# Mutational analysis of a minibinder against a DUF3820 family protein

The target was a DUF3820 family protein.

Target sequence: MHDLSFGLHAECLYFPRLLNDTTAPAMTPETLELLVTREMPFGKYKGRILADLPGPYLNWFAREGFPKGELGGLLALMQEIDHNGLSDLLDPLRAKHGKPKPRH

Starting binder sequence: DEEDRELERLERIMKAILQFILENLDPEEARKYIRRMKRIMRRALRRYKAKGLREELEAFLEALEELA

Predicted starting complex, target first:
């Protein structure tokens, strides 16, 4: 527990426009919380929490292009999370917002 | 290197999740998710063929091992 510094917090310097701009999400806990609270506003999965969108659907955006703005950034982030098998690690965030992952 | 960029993104995402877990969960619950992170990072390092990030990622894995 001693070295809990996020030494890559300085990576925010690689994306100053993104962090100082409302158009693309930064890699922060607050941004991750948006994944478990925001709903897809259109398309086949309209109304579904972004963190629960199917991998193939996210992959389609990765091939064809994500929407501009905040939504596109969140979809890109969720595609990365799903691609790396990290979706279950979002469970604490789901629980905090009263949306625990289905058990089976 | 594309592999390095992929692992860099993986590390960034995991660090953001880790920050949330450490700020919001008690230590016992946090250790459950940290063990899951360790397994994922070990698998990624086993498949990682490039050398550029190995030391950094091994240090991150070592930090996860100490937290769990």

All complexes were modelled, and the binding outcomes drawn from them are predictions, not measurements.

## Mutant 1

Arg12Pro, Gln19Glu and Leu25Asn, applied to the starting binder, yielded a much looser predicted binder. Pro12 and Glu19 still touched target Met27 and Pro29, respectively, but Asn25 lost contact with target Pro92, and the pose shifted. Proline, which cannot donate a backbone hydrogen bond, may also have strained the first helix. The starting design remained the parent, meaning the best design so far.

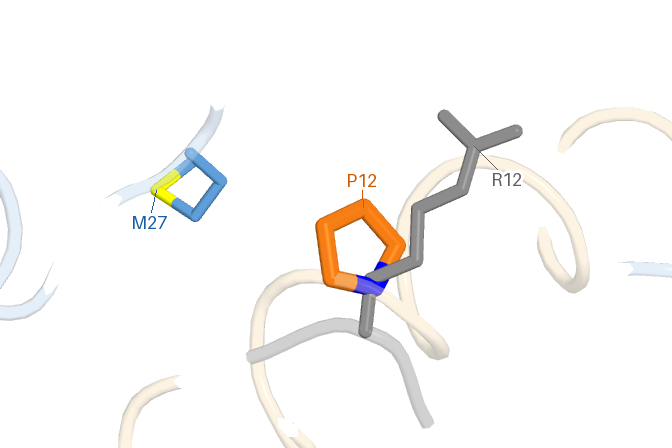
Arg12Pro near target Met27, with the old binder laid onto the new pose (old side chain gray, new side chain orange, target residues blue). In every panel, a dashed line is a polar contact in that particular model; some don't hold up in repeat predictions, and the text doesn't count them.

## Mutant 2

Arg9Tyr and Glu11Asp were evaluated next, and the mutant was predicted to bind more loosely than the parent. Tyr9 still lay against target Glu80 but could not replace the arginine's salt bridge, and the shifted pose brought binder Glu6 near that same acid. Lost charge complementarity was a plausible cause, as position 11 made no steady contact.

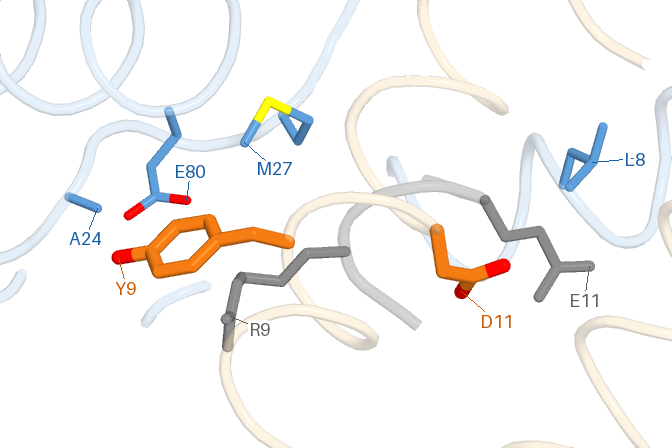
Arg9Tyr and Glu11Asp with target Leu8, Ala24, Met27 and Glu80.

## Mutant 3

For this binder, Lys15Glu with Glu56Arg was neutral for predicted binding. Neither position engaged the target steadily before or after, which probably explained the tolerance of both charge reversals. The parent was kept.

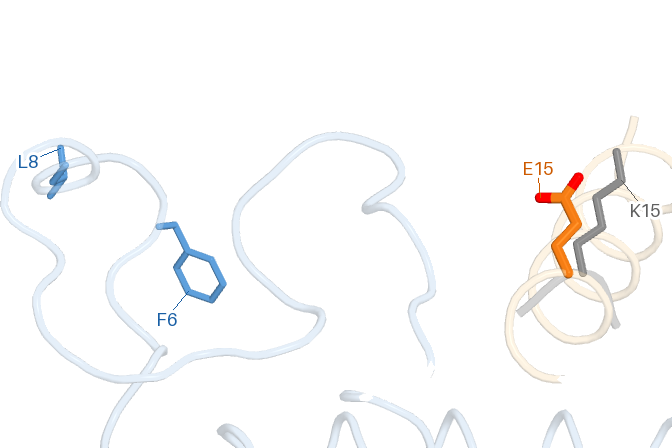
Lys15Glu with target Phe6 and Leu8.

## Mutant 4

With Arg9Met and Ala16Asp in place, the target was predicted to be engaged less well than by the parent. Met9 touched target Met27 and Glu80, but the salt bridge was again lost. In the first helix, Ala16 had nestled against target Met27, Thr28 and Leu32, whereas Asp16 met Pro29 and Leu32, a nonpolar setting ill suited to a carboxylate. Either change could have outweighed a new salt bridge from binder Arg36 to target Asp88.

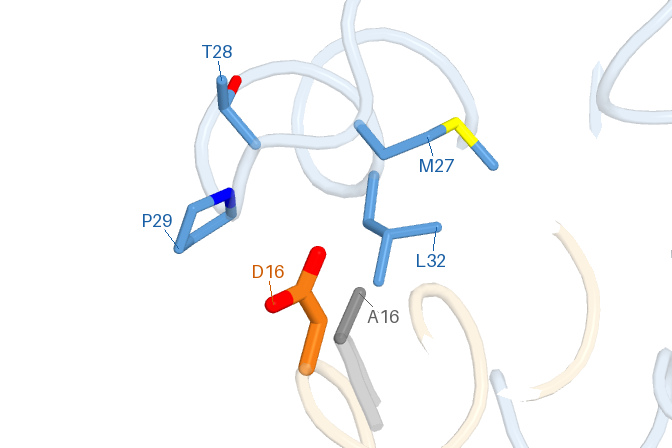
Ala16Asp with target Met27, Thr28, Pro29 and Leu32.

## Mutant 5

One would expect the Ile17Ala/Leu25Phe mutant to bind more tightly than the parent. Ile17 had packed against target Leu32, Leu89 and Leu90, whereas alanine only grazed the first two. In the binder's loop, Phe25 kept the contact with target Pro92 and added Lys96. The pose shifted, bringing binder Ile21 onto target Pro92 and giving binder Asn24 a backbone hydrogen bond to target Lys96. The smaller residue may have let the helix settle while the ring extended the interface, although neither mutation was tested alone. This mutant became the parent.

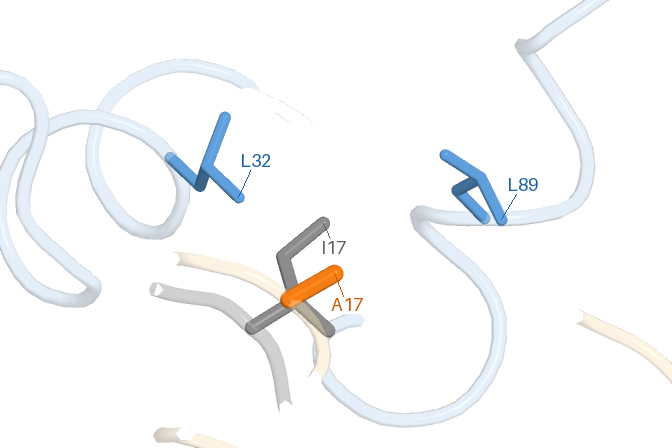
Ile17Ala with target Leu32 and Leu89, the old binder laid onto the new pose.

## Mutant 6

Leu18Phe, Gln19Val and Phe20Lys together yielded a far looser binder in the model. Phe20, in the first helix, had spanned target Pro29, Glu33, Pro92, Leu93 and Lys96. Lysine formed a salt bridge with Glu33, but lost Pro92 and placed a like charge beside Lys96. Val19 still touched target Pro29 and position 18 made no steady contact, so loss of the aromatic ring was the likeliest cause.

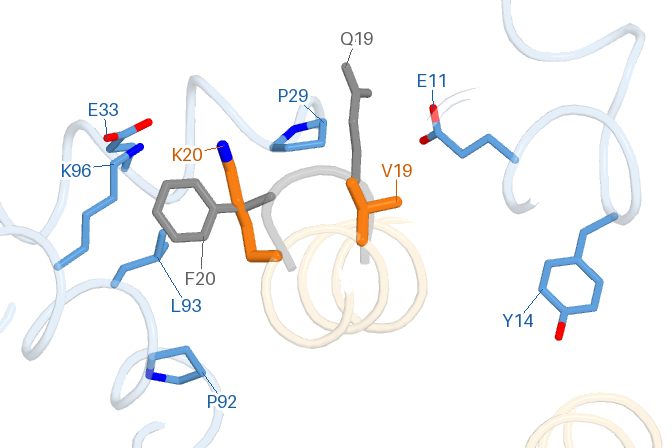
Phe20Lys and Gln19Val with target residues including Pro29, Glu33, Pro92, Leu93 and Lys96.

## Mutant 7

When Arg36His and Leu67Gln were evaluated, predicted binding was about as tight as the parent's. In the second helix, His36 exchanged a salt bridge with target Asp91 for packing against Asp88. The pose shifted, and Gln67 hydrogen-bonded to the backbone of target Gly7. Gains and losses may have cancelled, and neither mutation was carried forward.

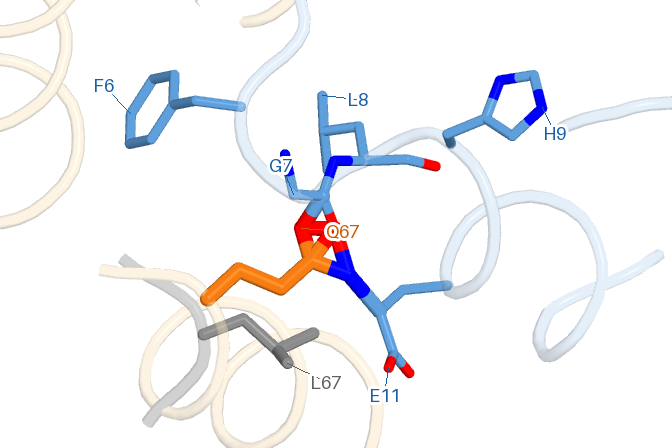
Leu67Gln with target Phe6, Gly7, Leu8, His9 and Glu11.

## Mutant 8

Leu10Ser with Ile40Ser severely hindered predicted binding. In the parent, binder Leu10 had rested against target Asn84, and binder Ile40 against target Leu86, Asp88 and Leu89. The mutant could not be placed reliably on the target, so its contacts were unknown. Shortening both hydrophobic side chains at once may have removed too much support from this end of the interface.

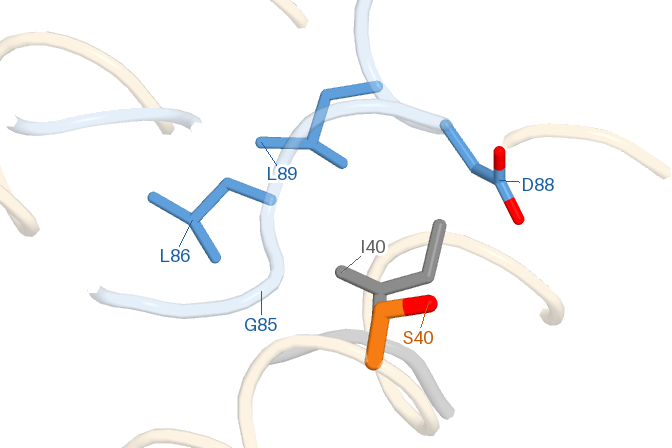
Ile40Ser with target Gly85, Leu86, Asp88 and Leu89, the mutant laid onto the parent's pose.

## Mutant 9

With Glu6Asp and Ile40Leu in place, the modelled binder engaged the target about as well as the parent. Asp6 sat unfavorably close to target Glu80, which Glu6 had only brushed. Leu40 kept target Asp88 and Leu89, while binder Met41 and Ala44 took over the contact with target Leu86, apparently compensating. The parent was retained.

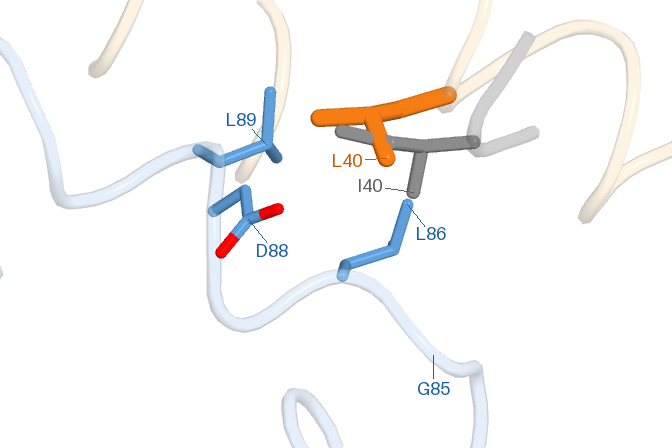
Ile40Leu with target Gly85, Leu86, Asp88 and Leu89.

## Mutant 10

The Arg12His/Phe25Tyr mutant would be expected to bind about as tightly as the parent. His12 largely gave up the arginine's contact with target Met27. Tyr25 preserved the packing against target Pro92 and Lys96 and added a hydrogen bond to the Pro92 backbone, suggesting that either aromatic ring suited this loop position. Neither mutation was kept.

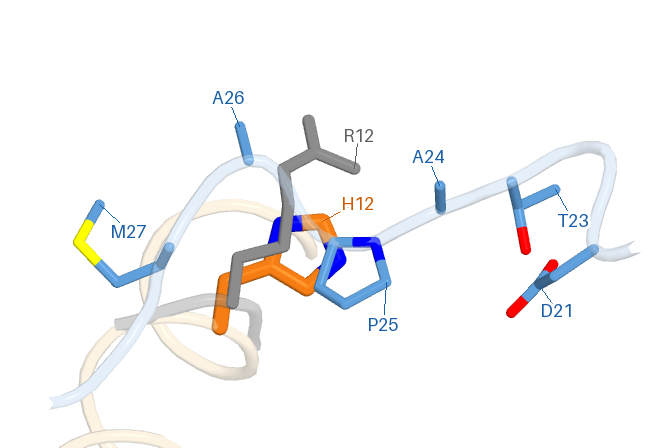
Arg12His with target Asp21 and Thr23 through Met27.

## Mutant 11

Lys15Tyr and Leu67Asn yielded a binder predicted to be equivalent to the parent. Tyr15 gained contact with target Phe15 in a shifted pose, while position 67 remained without a steady partner. The added aromatic contact brought no evident benefit, and the parent stood.

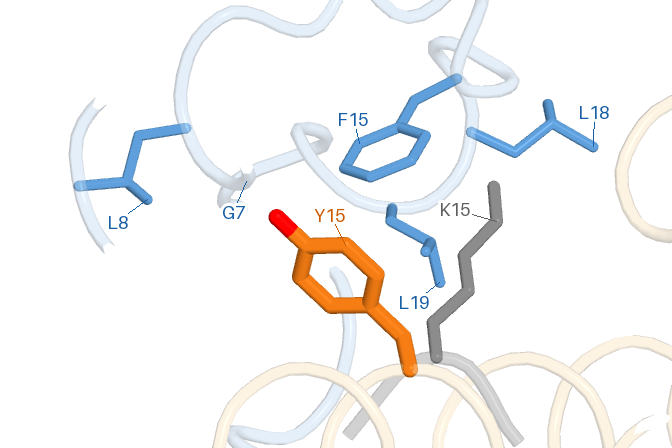
Lys15Tyr with target Gly7, Leu8, Phe15, Leu18 and Leu19.

## Mutant 12

Evaluation of Ala16Leu with Arg47Ser gave a looser predicted binder than the parent. Leu16 retained target Met27, Thr28 and Leu32 and added Pro29, while Ser47, in the second helix, lost a hydrogen bond to target Asn84. That loss could have been responsible. However, aspartate at position 16 had also accompanied a decline, suggesting little room there for more than alanine.

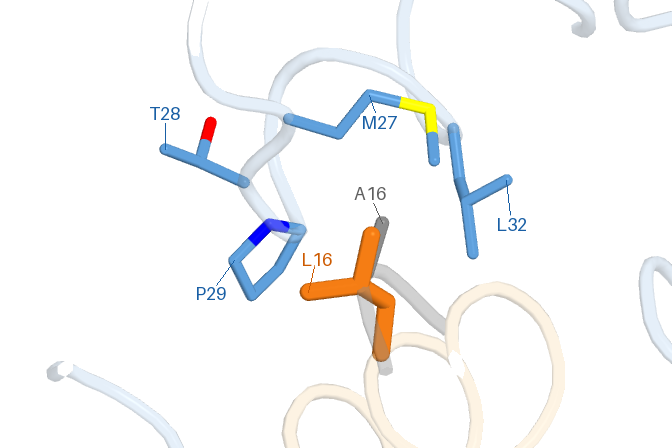
Ala16Leu with target Met27, Thr28, Pro29 and Leu32.

## Mutant 13

For this binder, Glu6Gln with Phe20Leu greatly hindered modelled binding. Gln6, like the glutamate, scarcely reached target Glu80. Leu20 touched target Pro29, Leu32 and Leu93 but lost Glu33, Pro92 and Lys96, and in the shifted pose binder Phe25 also left target Lys96. Together with mutant 6, this suggested that position 20 needed the breadth of a ring as well as hydrophobicity.

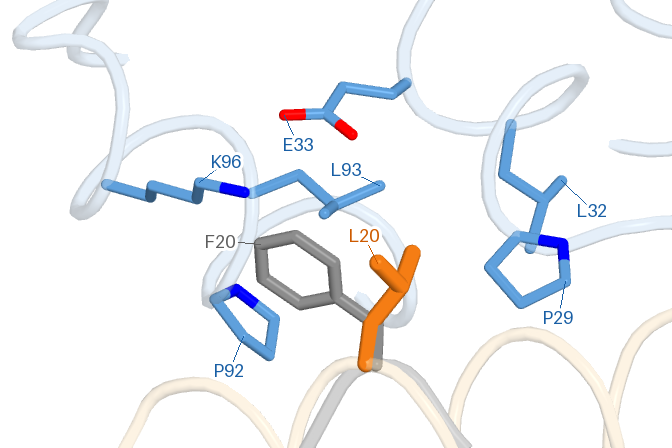
Phe20Leu with target Pro29, Leu32, Glu33, Pro92, Leu93 and Lys96.

## Mutant 14

With Ile40Ser and Tyr48Ala in place, the target was predicted to be engaged better than by the parent. Ser40 kept only target Asp88, and Ala48, in a loop, lost a hydrogen bond to target Asn84. The pose shifted, so that binder Ala17 packed against target Leu89 and binder Tyr33 reached target Ala95, while binder Asn24 and Phe25 left target Lys96. These contacts did not readily explain the gain. The tolerance of Ser40 here did implicate Leu10Ser, alone or in combination, in the decline of mutant 8. This mutant became the parent.

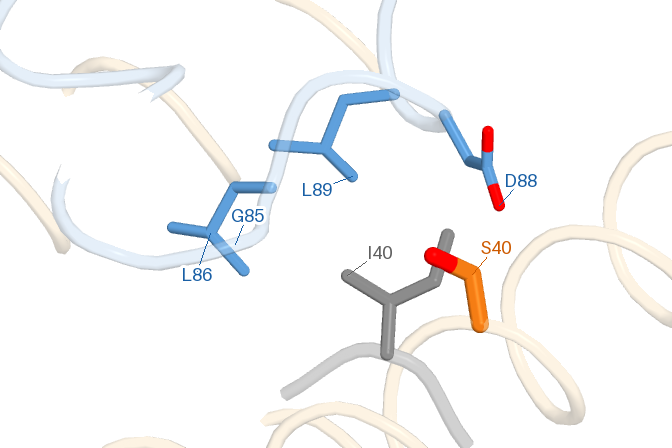
Ile40Ser with target Gly85, Leu86, Asp88 and Leu89.

## Mutant 15

One would expect the Leu10Phe/Ser40Glu mutant to bind far more weakly than the parent. No reliable complex emerged, leaving the explanation tentative. Binder Leu10 had fitted against target Glu80 and Asn84, where phenylalanine may have been too bulky, and glutamate at position 40 would have faced the like charge of target Asp88.

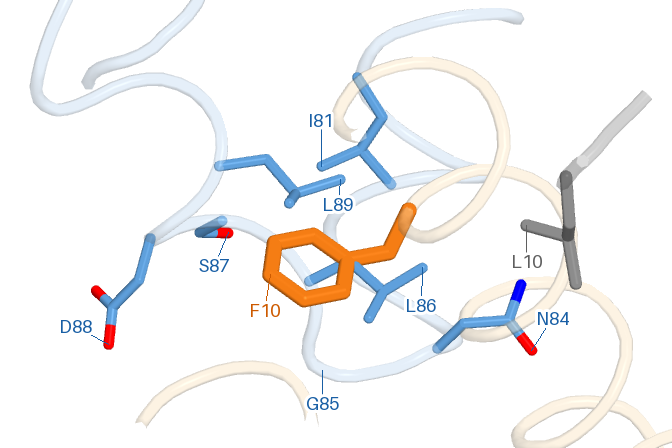
Leu10Phe with target Ile81 and Asn84 through Leu89, the mutant laid onto the parent's pose.

## Mutant 16

Glu6Leu, Arg42Glu and Glu55Arg yielded a tighter predicted binder. Leu6 packed against target Glu80, replacing an acid that had hardly touched it, while positions 42 and 55 made no steady contact before or after. The pose shifted, and binder Arg9 lost its packing against target Glu80 but still formed the salt bridge. Nonpolar contact from position 6 was a plausible source of the gain, although the two charge reversals could have contributed. All three mutations were kept.

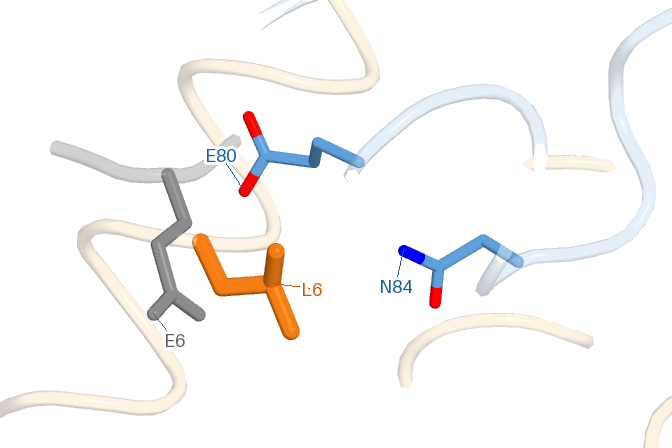
Glu6Leu with target Glu80 and Asn84.

## Final design and target preferences

Mutant 16 was the best design overall, with a confidently modelled interface and far better predicted binding than the starting binder. It carried Glu6Leu, Ile17Ala, Leu25Phe, Ile40Ser, Arg42Glu, Tyr48Ala and Glu55Arg.

Final binder sequence: DEEDRLLERLERIMKAALQFILENFDPEEARKYIRRMKRSMERALRRAKAKGLRRELEAFLEALEELA

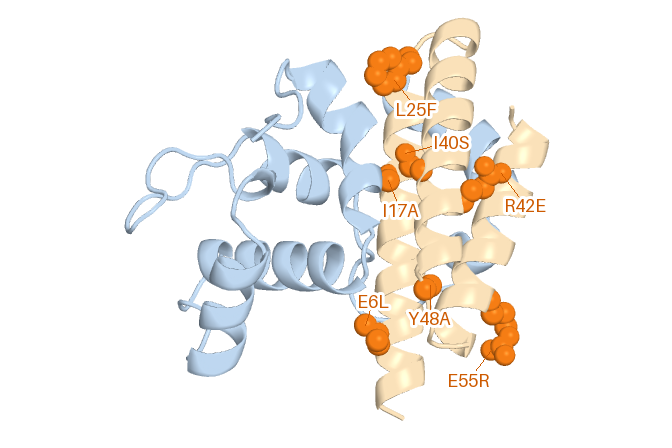
The final complex, with the target pale blue, the binder pale orange and side chains that differ from the start as orange spheres.

Because mutations were made in groups, preferences at single positions were inferred. The predictions favored a largely nonpolar first helix in the binder: Leu10 against target Glu80 and Asn84, Ile13 against target Met27, Leu77 and Ile81, a small Ala16 beside target Met27 to Leu32, and an aromatic Phe20 spanning target Pro29 to Pro92, Leu93 and Lys96. Near target Glu80, they favored a positive Arg9 and a nonpolar Leu6.

The better designs also combined Ala17 with an aromatic residue at loop position 25, and accepted a small Ser40 beside target Asp88. In the final model, binder Tyr33, Met37 and Met41 covered target Leu89, Pro92 and Ala95, and binder Arg43 paired with target Asp88. The predictions disfavored proline within the first helix, loss of the Arg9 charge, serine or phenylalanine at position 10, larger residues at 16, nonaromatic residues at 20 and an acid at 40.